Interviewer: The target is a DUF86 domain-containing protein, and its site combines helices with neighbouring loops. The design is a 70-residue minibinder.

Target sequence: MSKKGREITDYLNDILGSINDVKEFVSGMTYDAFAADKKTVNAVIRSLEVLGEATKHVPASFRNRHPNIPWNKMAGMRDVLIHDYMGVDLKTVWKVAQERLPEIKPLVEGVVSEKGNE

Starting binder: MKYSEKYLRKKFEKYLKRIIKFNVKMADFLNSPGDKPIDPKKLDKKYKKVLKKYQKKKPKLYKKFLKQYQ

Modelled complex:
């Protein structure tokens, strides 16, 4: 058993933390307010990048046991971002924040609960 | 003027390709319930479709892109 600096649960909690951060950042906003707020847009995009990075550290064997979570698509969020959101489809980013991440959150929470029992 | 127009156009095209690919991946993340990777041929088709939408926007996007070089 190799030594890791961090456990799988740490990365899962980083994923949850990133999802919670996005929820906090957009809390109480309309889409128009979000799209006009460069700081908030950047914060959301950075949180998606952090989520993607954390996902890449979850071992493939563990991810394969939980195929209902879109691990590869989440990990892909790391691949792109620069600090500039010019040309980004902000309507899609908004829907990810408002719809997709809330769908994923309980799935990851369930995995964290299972890992804690094991 | 530190950079030639040719150089800046080339940098812009690379940037635009990355942004369009990101937009396609984000839409896939939003709309796909599973984790199966997109067929590369379908991904390329989606990329080209989005690129077509950006044709009218290119002049405005390029002007915004140039601001980081001022």
């Amino acid at each position: 058993m190799s030594k890791k600096g961090r456990e799988i649960t740490d990365y899962l909690n980083d994923i949850l933390g990133s999802i919670n951060d996005v929820k906090e950042f957009v809390s109480g906003m309309t889409y128009d307010a979000f799209a006009a707020d460069k700081k908030t847009v950047n914060a959301v995009i950075r949180s998606l990048e952090v989520l993607g990075e954390a996902t890449k550290h979850v071992p493939a064997s563990f991810r394969n046991r939980h195929p209902n979570i879109p691990w590869n698509k989440m990990a892909g969020m790391r691949d792109v971002l620069i600090h500039d959101y010019m040309g980004v489809d902000l309507k899609t980013v908004w829907k990810v924040a408002q719809e997709r991440l809330p769908e994923i959150k309980p799935l990851v929470e369930g995995v964290v609960s299972e890992k804690g029992n094991e | 003027m530190k950079y030639s127009e040719k150089y800046l156009r080339k940098k812009f095209e690379k940037y635009l390709k990355r942004i369009i690919k990101f937009n396609v991946k984000m839409a896939d993340f939003l709309n796909s319930p599973g984790d199966k990777p997109i067929d590369p041929k379908k991904l390329d088709k989606k990329y080209k479709k989005v690129l077509k939408k950006y044709q009218k926007k290119k002049p405005k996007l390029y002007k915004k892109f140039l601001k980081q070089y001022q």

What kind of evidence do we have?

Designer: Every structure and every change in binding is a prediction, with nothing measured. Each trial makes replacements in the template, meaning the best binder so far, and is compared with it.

Interviewer: The first trial is M26H with D35V. What do the old residues touch?

Designer: Met26, in the binder's first helix, contacts target Leu48, Met77, Thr92, Val93 and Val96. Asp35, in its loop, hydrogen-bonds to the target backbone from Trp71 to Lys73. Predicted affinity falls sharply, and no reliable pose emerges. Burying polar histidine and removing hydrogen bonds could both contribute.

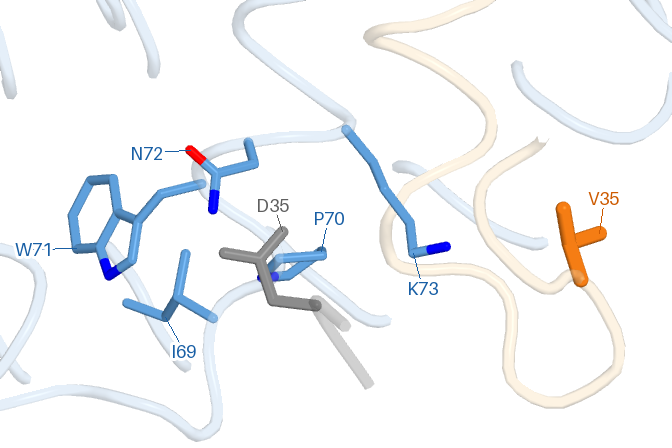
D35V overlaid on the earlier pose near target Ile69 to Lys73, with the old side chain gray, the new orange and target residues blue. In every panel, a dashed line is a polar contact in that particular model; the text counts only contacts that most of the models share.

Interviewer: And F29M with K64D?

Designer: Phe29 nestles among target residues including Met74, Met77, Val96, Leu101 and Ile104; Lys64, in the binder's second helix, touches target Met86. The predicted effect is negative. Asp64 keeps that contact, but Met29 misses Met77, Leu101 and Ile104, suggesting the ring fills this hydrophobic pocket better.

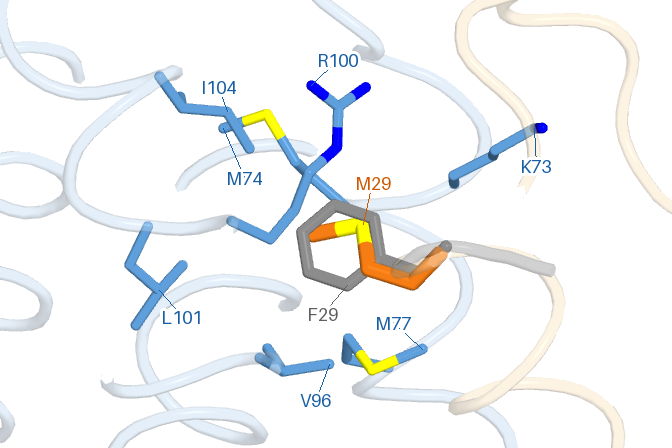
F29M among target residues including Met74, Met77, Leu101 and Ile104.

Interviewer: What about Y15M with M26L?

Designer: Tyr15 touches target Met86 and hydrogen-bonds to its backbone; Met26 occupies the patch around target Val93. The pair is predicted to improve binding and enters the template. Met15 still touches Met86, and Leu26 keeps target Thr92, Val93 and Val96. Binder Gln68 gains a hydrogen bond to target Asp84. Less flexible leucine may be cheaper to hold in place, though neither replacement is isolated.

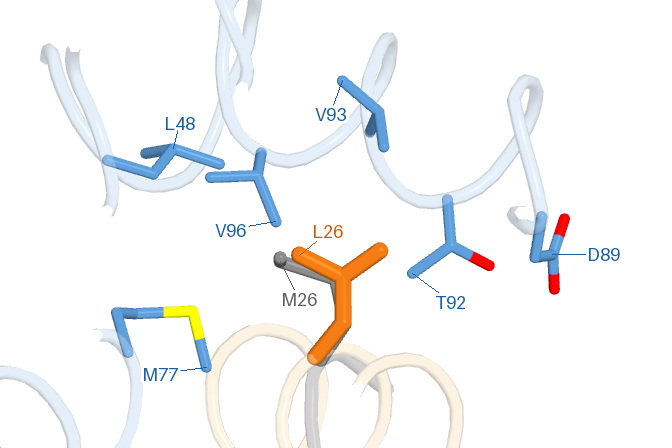
M26L near target Leu48, Met77, Thr92, Val93 and Val96.

Interviewer: K25N with D28W?

Designer: Lys25 and Asp28 form salt bridges with target Asp79 and Lys73, respectively. Predicted affinity falls. Asn25 bonds to the backbone of target Gly76 and Trp28 rests against Lys73, which apparently cannot make up for the lost charge pairs.

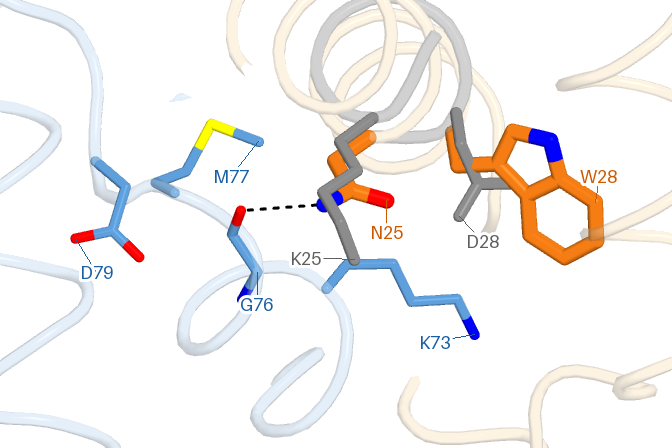
K25N and D28W near target Lys73, Gly76 and Asp79.

Interviewer: How do F12Y and M15V fare?

Designer: Phe12 grazes target Met86, while Met15 lies against it. The pair is predicted to be deleterious. Tyr12 has no steady contact, Val15 retains Met86, and binder Lys25 loses its salt bridge. Valine's low helix propensity may contribute.

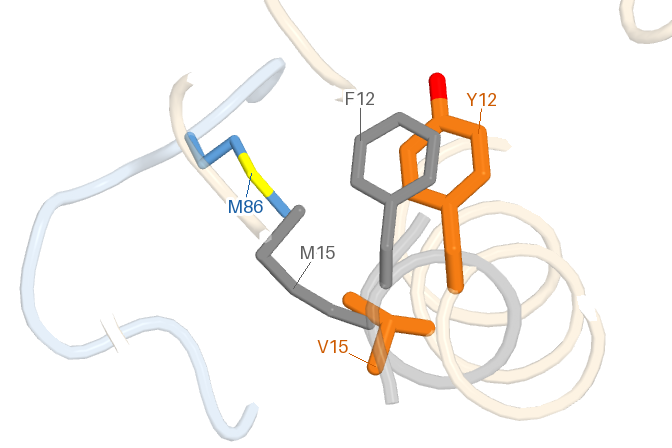
M15V and F12Y beside target Met86.

Interviewer: L26Y with S32D?

Designer: Leu26 contacts target Thr92, Val93 and Val96; the backbone of binder Ser32 bonds to target Arg100. The predicted effect is strongly negative, leaving no dependable pose. Tyrosine may be too bulky here, although the added charge could also matter.

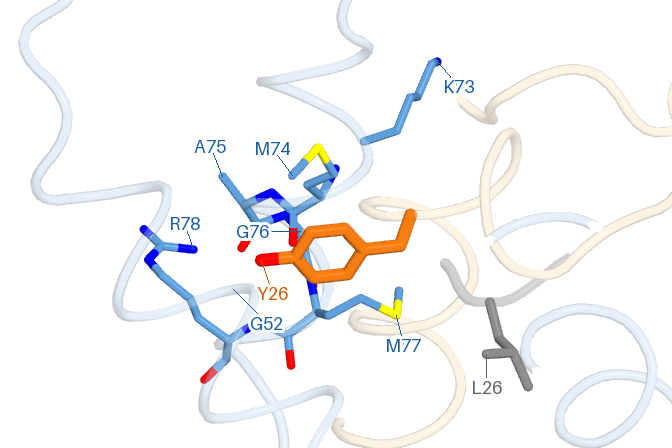
L26Y overlaid on the earlier pose, near target Gly52 and Lys73 to Arg78.

Interviewer: What about P33Q with I38W?

Designer: In the binder's loop, Pro33 brushes target Arg100 and Ile38 brushes target Lys73. Predicted affinity falls steeply, and the pose is uncertain. Such light contacts don't explain this; perhaps the loop's shape is disturbed.

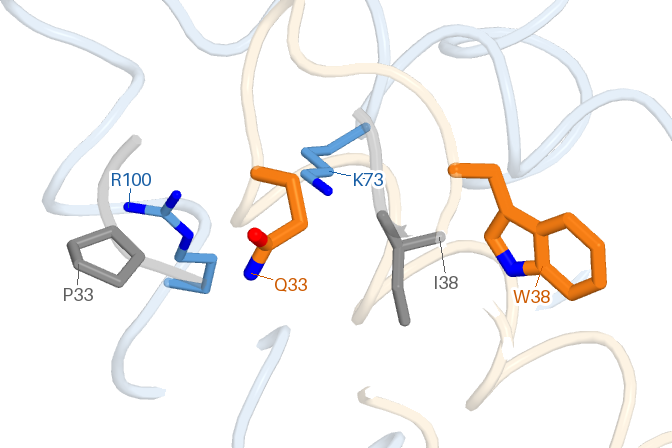
I38W and P33Q overlaid on the earlier pose, near target Lys73 and Arg100.

Interviewer: And D35V with P37Y?

Designer: Asp35 bonds to the target backbone at Trp71 to Lys73, and Pro37 skims that lysine. These replacements are predicted to impair binding. Val35 touches only target Pro67, Tyr37 finds no steady partner, and binder Lys36 loses its backbone bond to Lys73. Valine's side chain cannot accept hydrogen bonds, a likely cost.

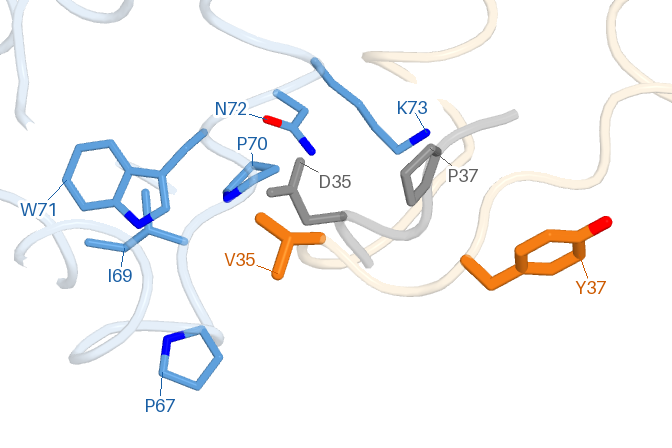
D35V and P37Y near target Pro67 and Ile69 to Lys73.

Interviewer: G34W with K64L?

Designer: Gly34 lightly touches target Pro70 and Lys73; Lys64 rests on target Met86. Predicted affinity falls. Both new residues make only glancing contact, and binder Asp35 loses its bond to Lys73. The loop may need glycine's flexibility, or the reduced Met86 packing may matter.

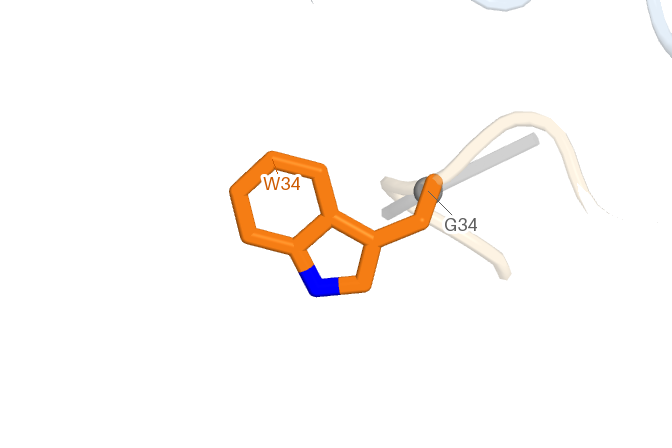
G34W, with no target residue close enough to be drawn.

Interviewer: What happens with R18E and Y54F?

Designer: Arg18 grazes target Val80 and Leu81, while Tyr54 hydrogen-bonds to the backbone of target Gly87. The predicted effect is negative. Glu18 remains peripheral, and Phe54 lacks the hydroxyl for that bond. Either this loss or the charge reversal could be responsible.

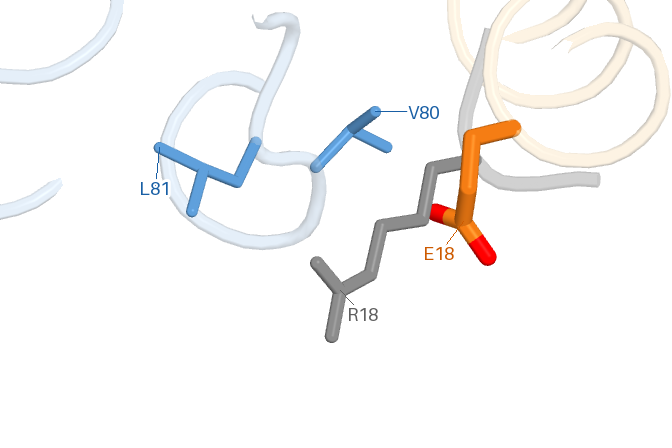
R18E beside target Val80 and Leu81.

Interviewer: F22Y with K36Y?

Designer: Phe22 contacts target Ile45, Val80, Ile82 and Val88; the backbone of Lys36 bonds to target Lys73. The pair is predicted to impair binding severely. Tyr22 keeps only Val80 and Ile82, and binder Tyr36 and Asp35 both lack their bonds to Lys73. Poorer packing and a loosened loop are both plausible causes.

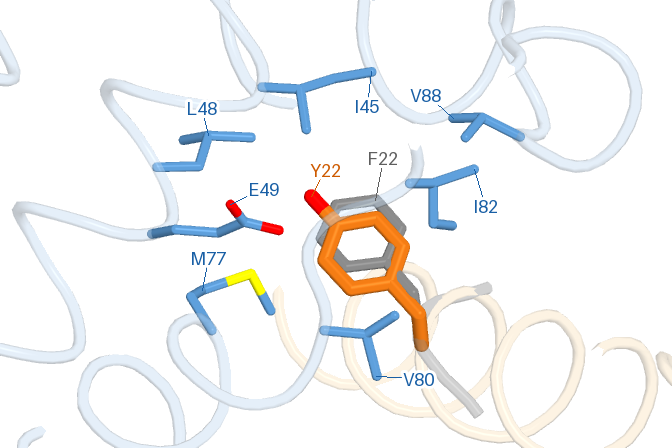
F22Y among target residues including Ile45, Val80, Ile82 and Val88.

Interviewer: And N23V with S32D?

Designer: Asn23 bonds to the target backbone at Gly87 and Asp89, and Ser32 to target Arg100. Predicted affinity falls a long way, without a trustworthy pose. Valine cannot reproduce asparagine's bonds, but S32D also appears in an earlier large drop, so it may share the blame.

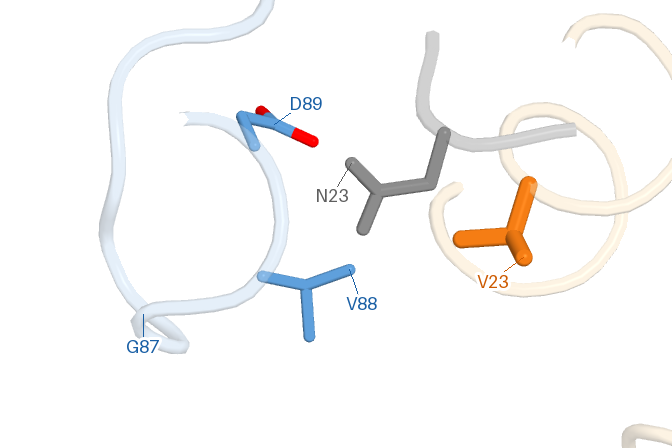
N23V beside target Gly87, Val88 and Asp89.

Interviewer: How about F12L with I19T?

Designer: Phe12 just reaches target Met86; Ile19 sits against target Gly87 and Val88. This trial is predicted to be deleterious. Leu12 has no steady contact, and Thr19 keeps both partners, but binder Met15 loses Met86. Smaller, polar threonine probably suits this nonpolar surface less well.

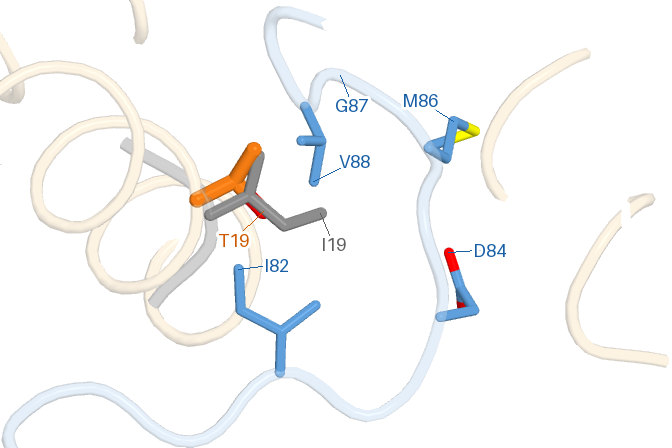
I19T near target Ile82, Met86, Gly87 and Val88.

Interviewer: G34W with Q68H?

Designer: Gly34 skims target Pro70 and Lys73, and Gln68 bonds to target Asp84. The predicted effect is large and negative. His68 preserves that bond, while binder Asp35 again loses its bond to Lys73. Both G34W trials thus suggest a distorted loop, though the contacts don't explain the larger drop here.

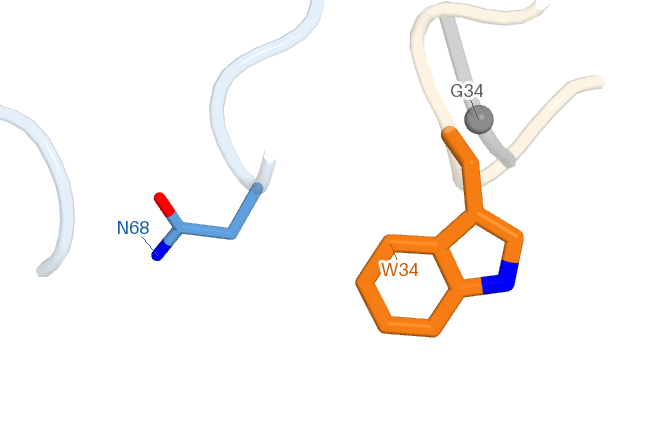
G34W near target Asn68.

Interviewer: What about F22Y with K46L?

Designer: Phe22 lies against target Ile45, Val80, Ile82 and Val88; Lys46 has no steady target contact. Predicted affinity rises, and both replacements join the template. Tyr22 trades Ile45 for target Met77 and Asp79, and binder Arg18 settles against target Leu81. Leu46 stays off the interface but might stabilize the binder. Neither earns sole credit, though K36Y now looks the likelier cause of the earlier drop with F22Y.

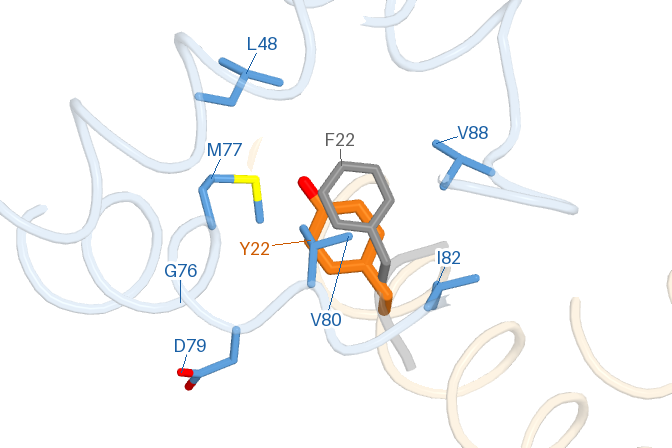
F22Y near target Met77, Asp79, Val80, Ile82 and Val88.

Interviewer: K36R with L61A?

Designer: Lys36 bonds through its backbone to target Lys73; Leu61 grazes target Met86 and Gly87. Predicted affinity falls sharply. Arg36 keeps the bond and Ala61 stays peripheral, yet binder Met15, Ile19 and Asn23 each lose packing. Leucine may brace the binder's helices in a way alanine cannot.

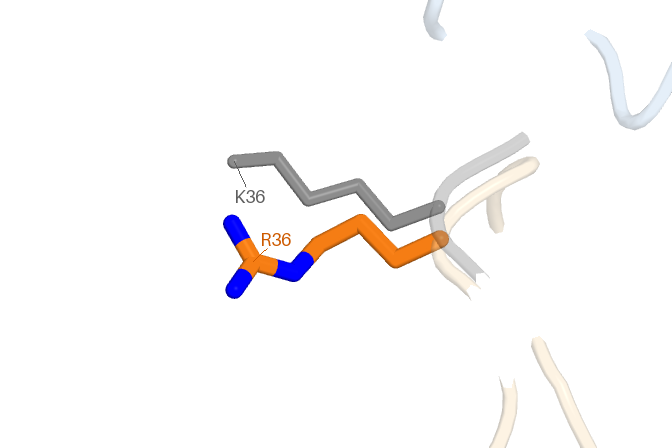
K36R, with no target residue near enough to show.

Interviewer: And R18N with N23D?

Designer: Arg18 now bonds to the target backbone at Leu81, as Asn23 does at Gly87 and Asp89. The pair is predicted to be highly deleterious. Those bonds vanish, Asn18 only brushes target His83, and Asp23 sits near target Asp89, where like charges probably repel.

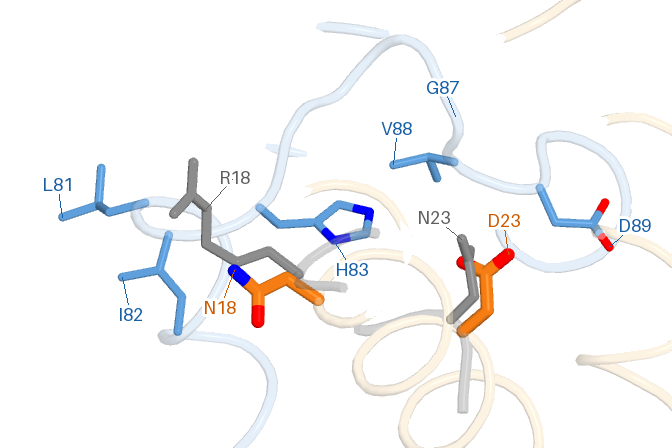
N23D and R18N near target Leu81, His83, Gly87 and Asp89.

Interviewer: Which design is best overall?

Designer: The template carrying Y15M, F22Y, M26L and K46L. Its predicted binding is far better than the starting design's, and its interface is modelled with confidence.

Final binder: MKYSEKYLRKKFEKMLKRIIKYNVKLADFLNSPGDKPIDPKKLDKLYKKVLKKYQKKKPKLYKKFLKQYQ

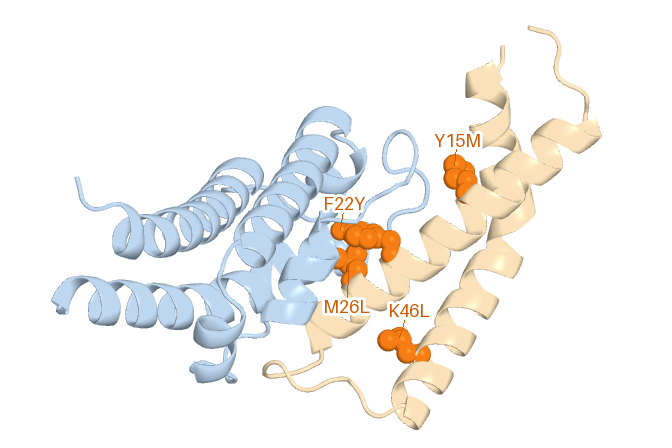
The final complex, with the target pale blue, the binder pale orange and side chains that differ from the start as orange spheres.

Interviewer: So what does this target want from a binder?

Designer: The predictions favor a hydrophobic face on the first helix: aromatic Phe29 in the pocket by target Leu101, aliphatic Leu26 by target Val93, aromatic Tyr22 by target Val80, and nonpolar Met15 and Ile19 by target Met86. Around it, they favor neutral Asn23, the Tyr54 hydroxyl, Arg18 and Asp35 hydrogen-bonding to the target's backbone, with binder Lys25 and Asp28 pairing with target Asp79 and Lys73.

Because replacements come in pairs, single-position preferences remain inferences. Still, the predictions disfavor polar rings at binder position 26, valine or aspartate at 23, bulky aromatics in the loop, and shrinking Leu61, which may support the fold despite making little contact with the target.